# Reading an antibody interface on a helix-turn-helix protein

A valine ends the target chain, offering a binder both a branched hydrophobic side chain and backbone oxygens that can accept hydrogen bonds. The target was a helix-turn-helix type 11 domain-containing protein from unclassified Deltaproteobacteria, and the binder was an antibody Fv. Every structure and effect described here came from computational prediction rather than measurement.

Target sequence: MLFDKKEWSDLVMIAEMELVTRMLLCEYCNLFDSKGQAITKPKVLARTVGVTEKDVRKHLTLAKNAGWLETIDIDGHKGYRATVPV

Starting antibody: VH: EVQLLESGGGLVQPGGSLRLSCAASGITFEPKDALYWVRQAPGKGLEWIGSIHLYNGGKTYYADSAKGRFTISRDNSKNTLYLQMNSLRAEDTAVYYCARLSRSDGEIFALWGQGTLVTVSS VL: DIQMTQSPSSLSASVGDRVTITCQASESVFKYSLAWYQQKPGKAPKLLIYRADDLQSGVPSRFSGSGSGTDFTLTISSLQPEDFATYYCQQRDIGRDIRYTFGGGTKVEIK

Folding the sequences together gives this model.
């Protein structure tokens, strides 16, 4: 099944989470491929959202632990796959 | 091998209290898992009672029928989920199931216990 | 709360028949939120379908789900004797106050 970017982002918008986490997930969503995967681009995300790279890593980890992201390796680079919490 | 096992059911009088346990074996609860209690009165359908979402600070949610009377908690060291039931009524008579939802590689997995009977009667 | 209304409440069918069970939500729900469970007498429920149309591993391919918005369907393409059971739909509202709701169930009897 192909990744449904709109459904994922709609769920992110209604779920309970910190504002910074939501903003980062919405911006990260723009990087996902058709399989819902993207390498981590902390510098780009930090600039776009207006936070530090440390904050990007913190909040992406919070999102992963809450079930919105799953860590994967993309050609030797750290990335994430979009998931939905159970 | 991998299972959830409910215990603590039995006969209790109206107004009484009872604590159910749900012990996991062969697995450890993960931060992204959701655990919940579902009950089924004799001859009736399934009713969600409440849930605990393990990473989100252990935040709990309850059906209206349970709010103010039931409390969901867990003991990480014992790999066990609890349901504390207070102010029990006859309509709380049911088989109580615990369940775990988890996800791996995009697929959702559900694990259910066998249930424990609670009877509220004089 | 989102109410889930199942139809029919019961049915009888012959082995080999196509069986269709419907579930209607009182307001629109995401496909992610919709699951189907099977329960046989004396047993715990078993997950058949998640995200409205994704078949759980180990579930026979004769089971399928479809639908979106308020209307969802479980189909058994060729009913088998082991499909005697009660079927429940479930929605999961993952908003700020998480609430789960089961449908009333559909009892399937084999003629």
């Amino acid at each position: 099944m192909l990744f449904d970017k709109k459904e994922w982002s709609d769920l992110v918008m209604i779920a309970e989470m910190e504002l910074v986490t939501r903003m980062l997930l919405c911006e990260y969503c723009n990087l996902f491929d058709s399989k819902g995967q993207a390498i981590t681009k902390p510098k780009v995300l930090a600039r776009t959202v207006g936070v530090t790279e440390k904050d990007v890593r913190k909040h992406l980890t919070l999102a992963k632990n809450a079930g919105w992201l799953e860590t994967i390796d993309i050609d030797g680079h750290k990335g994430y796959r979009a998931t939905v919490p159970v | 091998e991998v299972q959830l096992l409910e215990s603590g059911g039995g006969l209790v009088q109206p107004g009484g209290s009872l604590r159910l346990s749900c012990a996991a074996s062969g697995i450890t609860f993960e931060p992204k898992d959701a655990l919940y209690w579902v009950r089924q009165a004799p001859g009736k359908g399934l009713e969600w009672i409440g849930s605990i979402h393990l990473y989100n600070g252990g935040k709990t949610y309850y059906a209206d029928s349970a709010k103010g009377r039931f409390t969901i908690s867990r003991d990480n060291s014992k790999n066990t989920l609890y349901l504390q039931m207070n102010s029990l009524r006859a309509e709380d008579t049911a088989v109580y199931y615990c369940a775990r939802l988890s996800r791996s590689d995009g697929e959702i997995f559900a694990l259910w216990g066998q249930g424990t009977l609670v009877t509220v009667s004089s | 709360d989102i109410q889930m209304t199942q139809s029919p409440s019961s049915l009888s069918a012959s082995v080999g028949d196509r069986v269709t069970i419907t579930c209607q939500a009182s307001e629109s729900v995401f496909k992610y939120s919709l699951a189907w469970y099977q329960q046989k007498p004396g047993k715990a429920p078993k997950l058949l379908i998640y995200r409205a149309d994704d078949l759980q591993s180990g579930v026979p391919s004769r089971f399928s789900g479809s639908g979106s918005g308020t209307d969802f369907t479980l189909t058994i393409s060729s009913l088998q004797p082991e499909d005697f059971a009660t079927y429940y739909c479930q929605q999961r509202d993952i908003g700020r106050d998480i609430r789960y709701t089961f449908g009333g169930g559909t009892k399937v009897e084999i003629k």

Antibody residues are marked HC (heavy chain) or LC (light chain) and numbered sequentially along each chain; unmarked residues belong to the target. Initially, both chains surrounded the terminal Val86, while LC CDR1 lay against the helix bearing Glu7, Asp10 and Leu11. Each candidate was compared with its parent, the best design up to that point.

## LC CDR1 and HC CDR2

With LC Phe30→Tyr, the antibody was predicted to bind more strongly. The ring kept its contacts with Glu7, Asp10 and Leu11, and the new hydroxyl allowed a hydrogen bond to Asp10. Tyrosine plausibly suited a surface that mixes hydrophobic and acidic groups. This candidate became the parent.

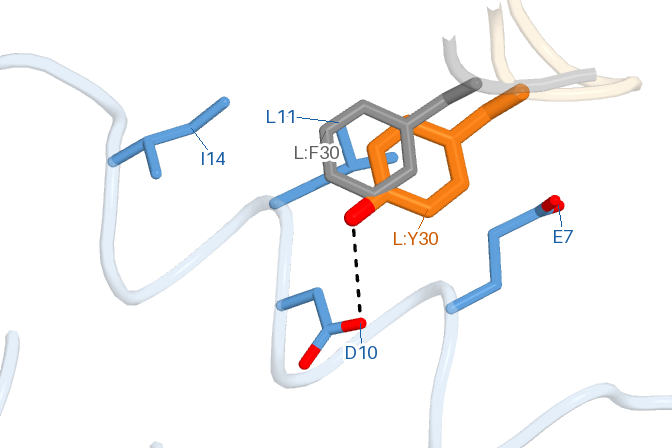
LC Phe30→Tyr is shown with the old side chain in gray, the new one in orange, and target residues Glu7, Asp10, Leu11 and Ile14 in blue. Only one of the repeated predictions is pictured each time, with dashes for its possible hydrogen bonds; a bond that most other predictions lack is treated as absent in the text.

HC Tyr55→Leu with LC Gly95→Arg seemed unfavorable to modelled binding, and the pair was dropped. Leucine still rested on Asn65 and Ala66, and arginine reached Ile14, which glycine had only grazed. However, the backbone hydrogen bond between HC Lys32 and Asn65 disappeared. Either mutation might have disturbed the seating of the loops.

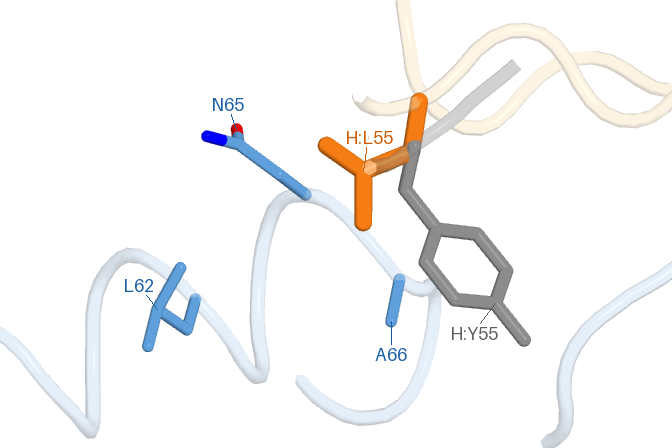
HC Tyr55→Leu is shown beside Leu62, Asn65 and Ala66.

The short version for LC Ser33→Leu was a large predicted gain in binding. Serine had made no steady contact, whereas leucine settled against Leu11. Neighboring LC Tyr32 gained contacts with Asp4, Glu7 and Trp8, although LC Tyr30 lost its hydrogen bond to Asp10. Covering Leu11 with a hydrophobic side chain probably helped seat the whole loop. The mutation was kept.

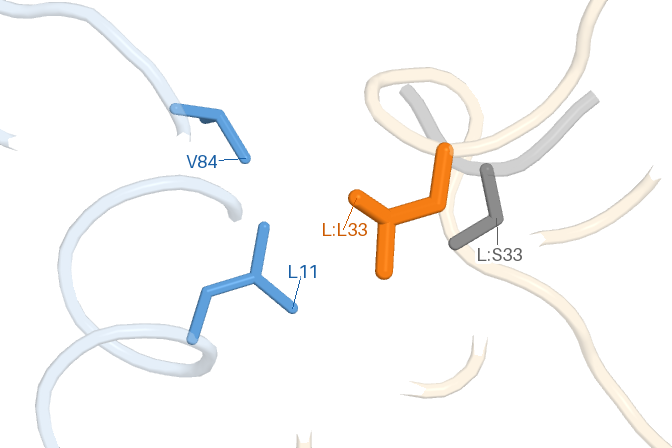
LC Ser33→Leu is shown with Leu11 and Val84.

By the model's reckoning, HC His53→Lys with LC Lys31→Thr made a stronger binder than the parent. Histidine had only brushed Val86, while the new lysine hydrogen-bonded to its backbone. The threonine preserved a backbone hydrogen bond to Glu7 and added one through its side chain. Both mutations were carried forward, though their contributions could not be separated here.

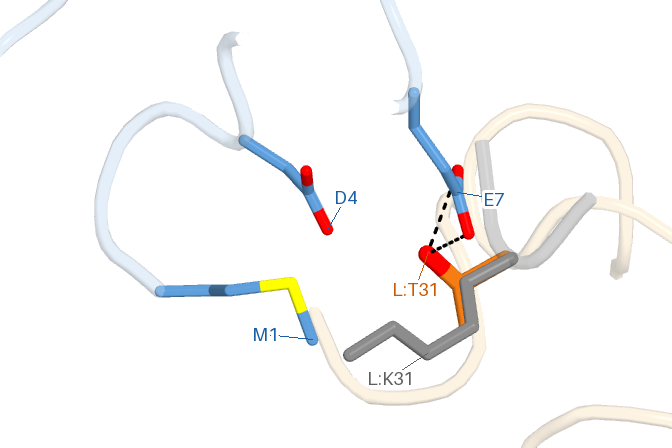
LC Lys31→Thr is shown near Met1, Asp4 and Glu7.

For HC Ser104→Ala with LC Leu33→Tyr, the computed binding outcome was a loss, so the parent stood. HC position 104 remained at the fringe of Glu70. The tyrosine kept the Leu11 contact, reached Val84 and hydrogen-bonded to the Pro85 backbone, but LC Ile94 shifted from Trp68 to Ile14. The larger ring may have displaced useful packing, although the alanine could also have contributed.

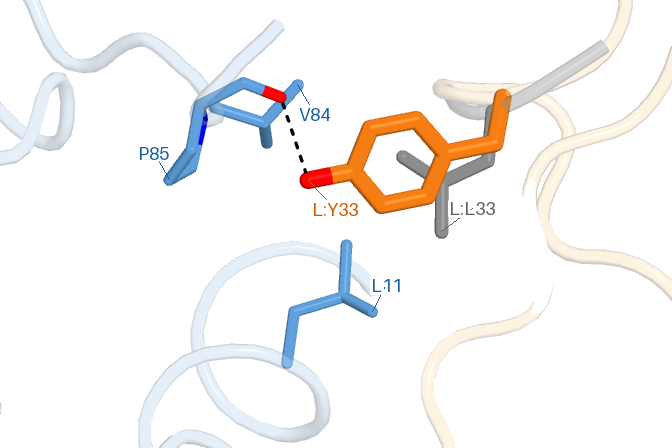
LC Leu33→Tyr is shown among Leu11, Val84 and Pro85.

## The Glu70 strand and the target's N-terminus

With HC Lys53→Ile and HC Asp105→Gly introduced, predicted affinity fell, and neither was kept. Isoleucine could not replace lysine's hydrogen bond to Val86. Glycine retained the backbone bond to Glu70 but gave up aspartate's salt bridge to Arg81. The missing donor near Val86 or a more flexible HC CDR3 could have been responsible.

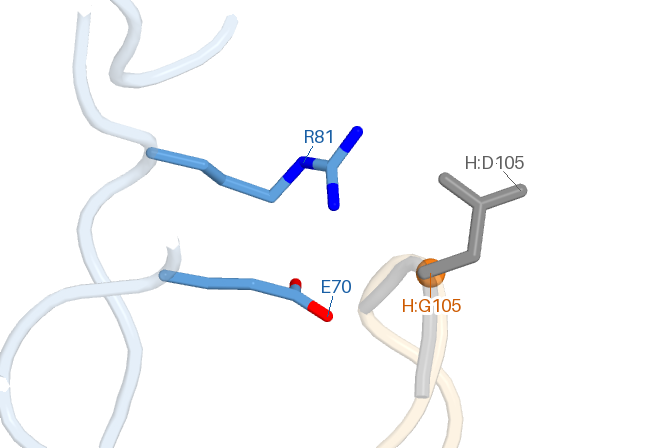
HC Asp105→Gly is shown with Glu70 and Arg81.

Given LC Tyr32→Asn and LC Arg51→Trp, the antibody was expected to bind far less strongly. Asparagine hydrogen-bonded to Glu7 and still touched Val84, but it lost tyrosine's packing against Asp4, Glu7 and Leu11 and its bond to the Asp4 backbone. Tryptophan gave up arginine's bonds to the Met1 and Leu2 backbones. Removing such a widely engaged ring was a plausible cause, though it was not tested alone. The candidate was discarded.

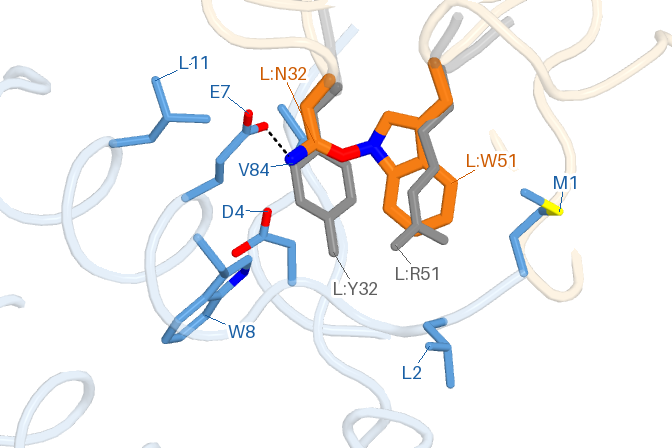
LC Tyr32→Asn and LC Arg51→Trp are shown with Met1, Leu2, Asp4, Glu7, Leu11 and Val84.

HC Asp105→Glu with LC Asp53→Asn appeared inconsequential for predicted binding, and the parent stayed. Glutamate held the backbone bond to Glu70 without bridging to Arg81, and asparagine drew away from Met1. This suggested that the Arg81 salt bridge was dispensable.

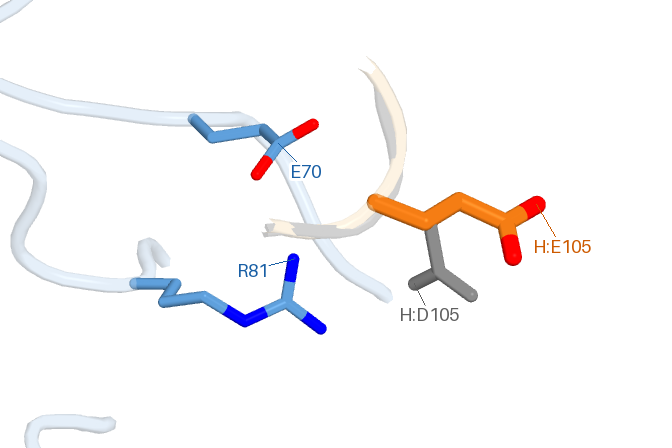
HC Asp105→Glu is shown beside Glu70 and Arg81.

In brief, HC Gly106→Thr with LC Thr31→Ile meant worse predicted binding, and both were rejected. HC positions 105 and 106 lost their backbone hydrogen bonds to Glu70, perhaps because branched threonine resisted a conformation open to glycine. Isoleucine also replaced the side-chain hydrogen bond to Glu7 with simple packing, leaving the cause uncertain.

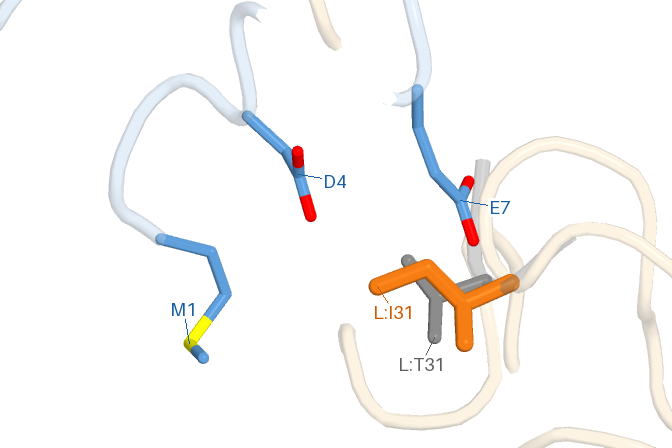
LC Thr31→Ile is shown with Met1, Asp4 and Glu7.

The model rated LC Asp53→Glu about as good a binder as the parent, which was retained. Both acids lay against Met1, so the extra methylene apparently offered little. LC Tyr32 lost its Leu11 contact without evident cost.

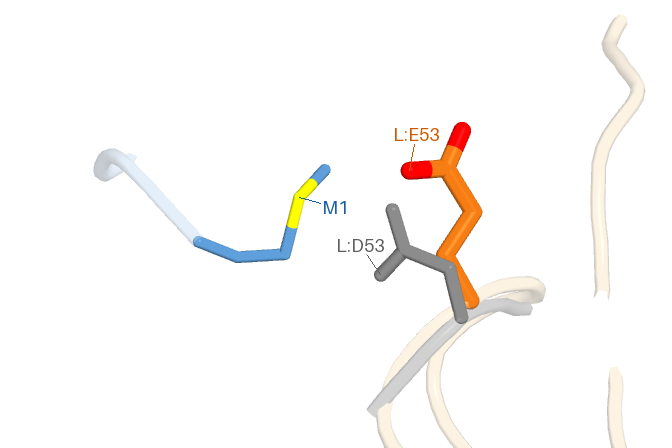
LC Asp53→Glu is shown next to Met1.

Against the parent, HC Asp105→Tyr with LC Tyr32→Ile produced a large loss in computed binding and was set aside. The new tyrosine kept the backbone bond to Glu70 but not the salt bridge. Isoleucine retained the Val84 contact and the backbone bond to Glu7, yet lost the ring's packing on Asp4, Glu7 and Leu11, along with the hydrogen bond to Asp4. Two different replacements of LC Tyr32 had now accompanied steep declines, pointing to that residue as an anchor.

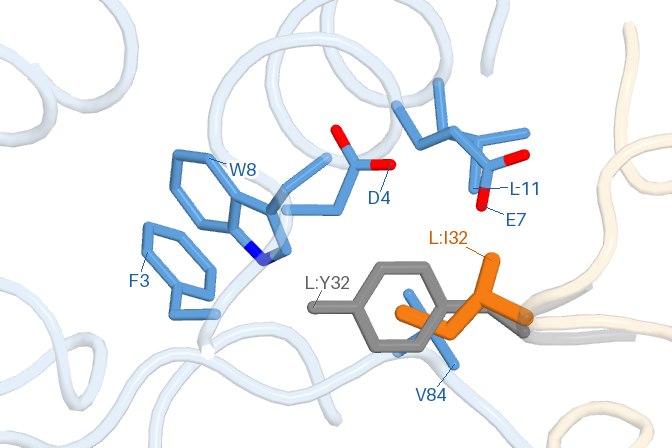
LC Tyr32→Ile is shown among Phe3, Asp4, Glu7, Trp8, Leu11 and Val84.

## Around the target's C-terminus

With LC Arg51→Gly and LC Arg92→Lys in place, modelled affinity held roughly steady, and the parent was unchanged. Glycine abandoned the hydrogen bonds to Met1 and Leu2, while lysine kept the bond to the Pro85 backbone and traded packing on Val86 for a hydrogen bond. Unless these effects cancelled, LC Arg51 mattered little and LC position 92 accepted either positive side chain.

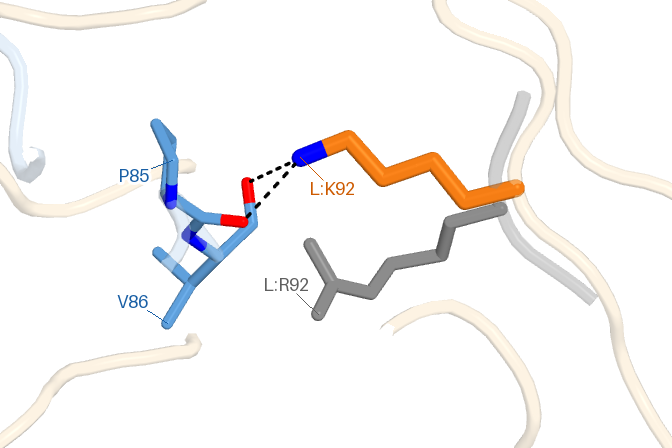
LC Arg92→Lys is shown with Pro85 and Val86.

The forecast for HC Arg103→Thr with LC Tyr100→Arg was better binding. Threonine stayed against Thr83 but lost the hydrogen bond to the Val84 backbone. The new arginine bonded to the backbone of Val86, which tyrosine had scarcely reached. A positive donor should suit a chain end, where a free carboxylate is expected, although neither mutation was tested alone. The pair entered the parent.

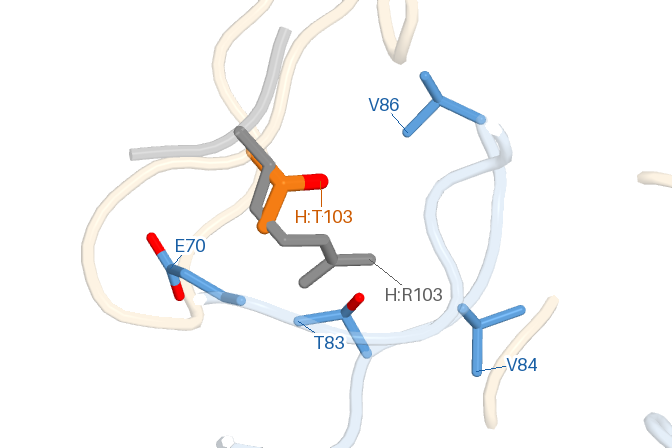
HC Arg103→Thr is shown near Glu70, Thr83, Val84 and Val86.

By the model's estimate, HC Leu101→Met with LC Thr31→Lys bound about as well as the parent, and it was not adopted. Methionine covered Val86 as leucine had. Lysine kept only the backbone bond to Glu7, suggesting that threonine's additional bond was not essential.

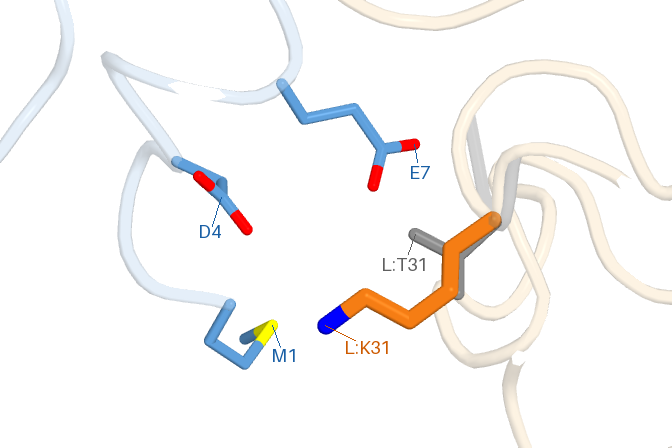
LC Thr31→Lys is shown beside Met1, Asp4 and Glu7.

For LC Arg92→Asp, the predicted binding outcome was a loss, and arginine stayed. It had hydrogen-bonded to the Pro85 backbone and leaned on Val86, whereas aspartate made no lasting contact. A short, negative side chain was probably a poor partner for these backbone oxygens.

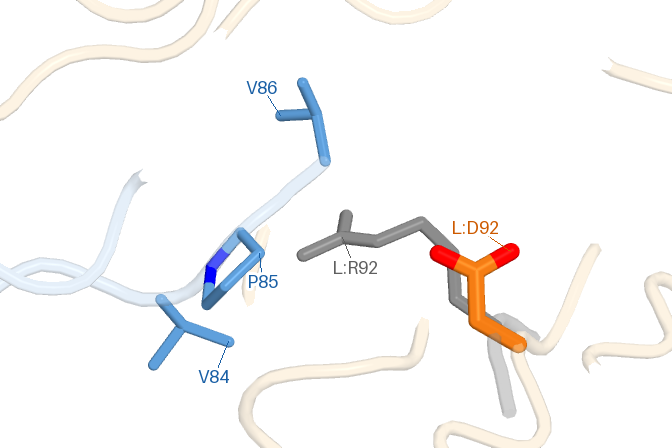
LC Arg92→Asp is shown with Val84, Pro85 and Val86.

## The whole interface

The best design combined HC His53→Lys and HC Arg103→Thr with LC Phe30→Tyr, LC Lys31→Thr, LC Ser33→Leu and LC Tyr100→Arg. It was predicted to bind far better than the starting antibody, and its interface was modelled with confidence.

Final antibody: VH: EVQLLESGGGLVQPGGSLRLSCAASGITFEPKDALYWVRQAPGKGLEWIGSIKLYNGGKTYYADSAKGRFTISRDNSKNTLYLQMNSLRAEDTAVYYCARLSTSDGEIFALWGQGTLVTVSS VL: DIQMTQSPSSLSASVGDRVTITCQASESVYTYLLAWYQQKPGKAPKLLIYRADDLQSGVPSRFSGSGSGTDFTLTISSLQPEDFATYYCQQRDIGRDIRRTFGGGTKVEIK

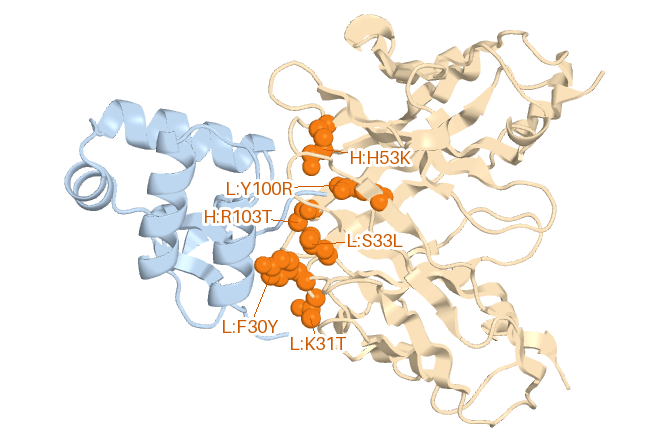
The final complex is shown with the target in pale blue, the antibody in pale orange, and side chains that differ from the start as orange spheres.

Along the Glu7–Leu11 helix, the predictions favored tyrosine at LC positions 30 and 32 and leucine at LC position 33. Around Val86, they favored a hydrophobic side chain at HC position 101 and positive hydrogen-bond donors, most clearly at LC position 92. Support for LC Arg100 and HC Lys53 came only from paired mutations, and the lysine's contact did not persist in the final model. Near Glu70, backbone bonding with HC Gly106 in place seemed more valuable than the Arg81 salt bridge, while contacts with Met1 appeared tolerant of change.

The predictions argued against an acid at LC position 92 and against removing the ring of LC Tyr32. More tentatively, they discouraged a bulky aromatic at LC position 33 and a branched residue at HC position 106.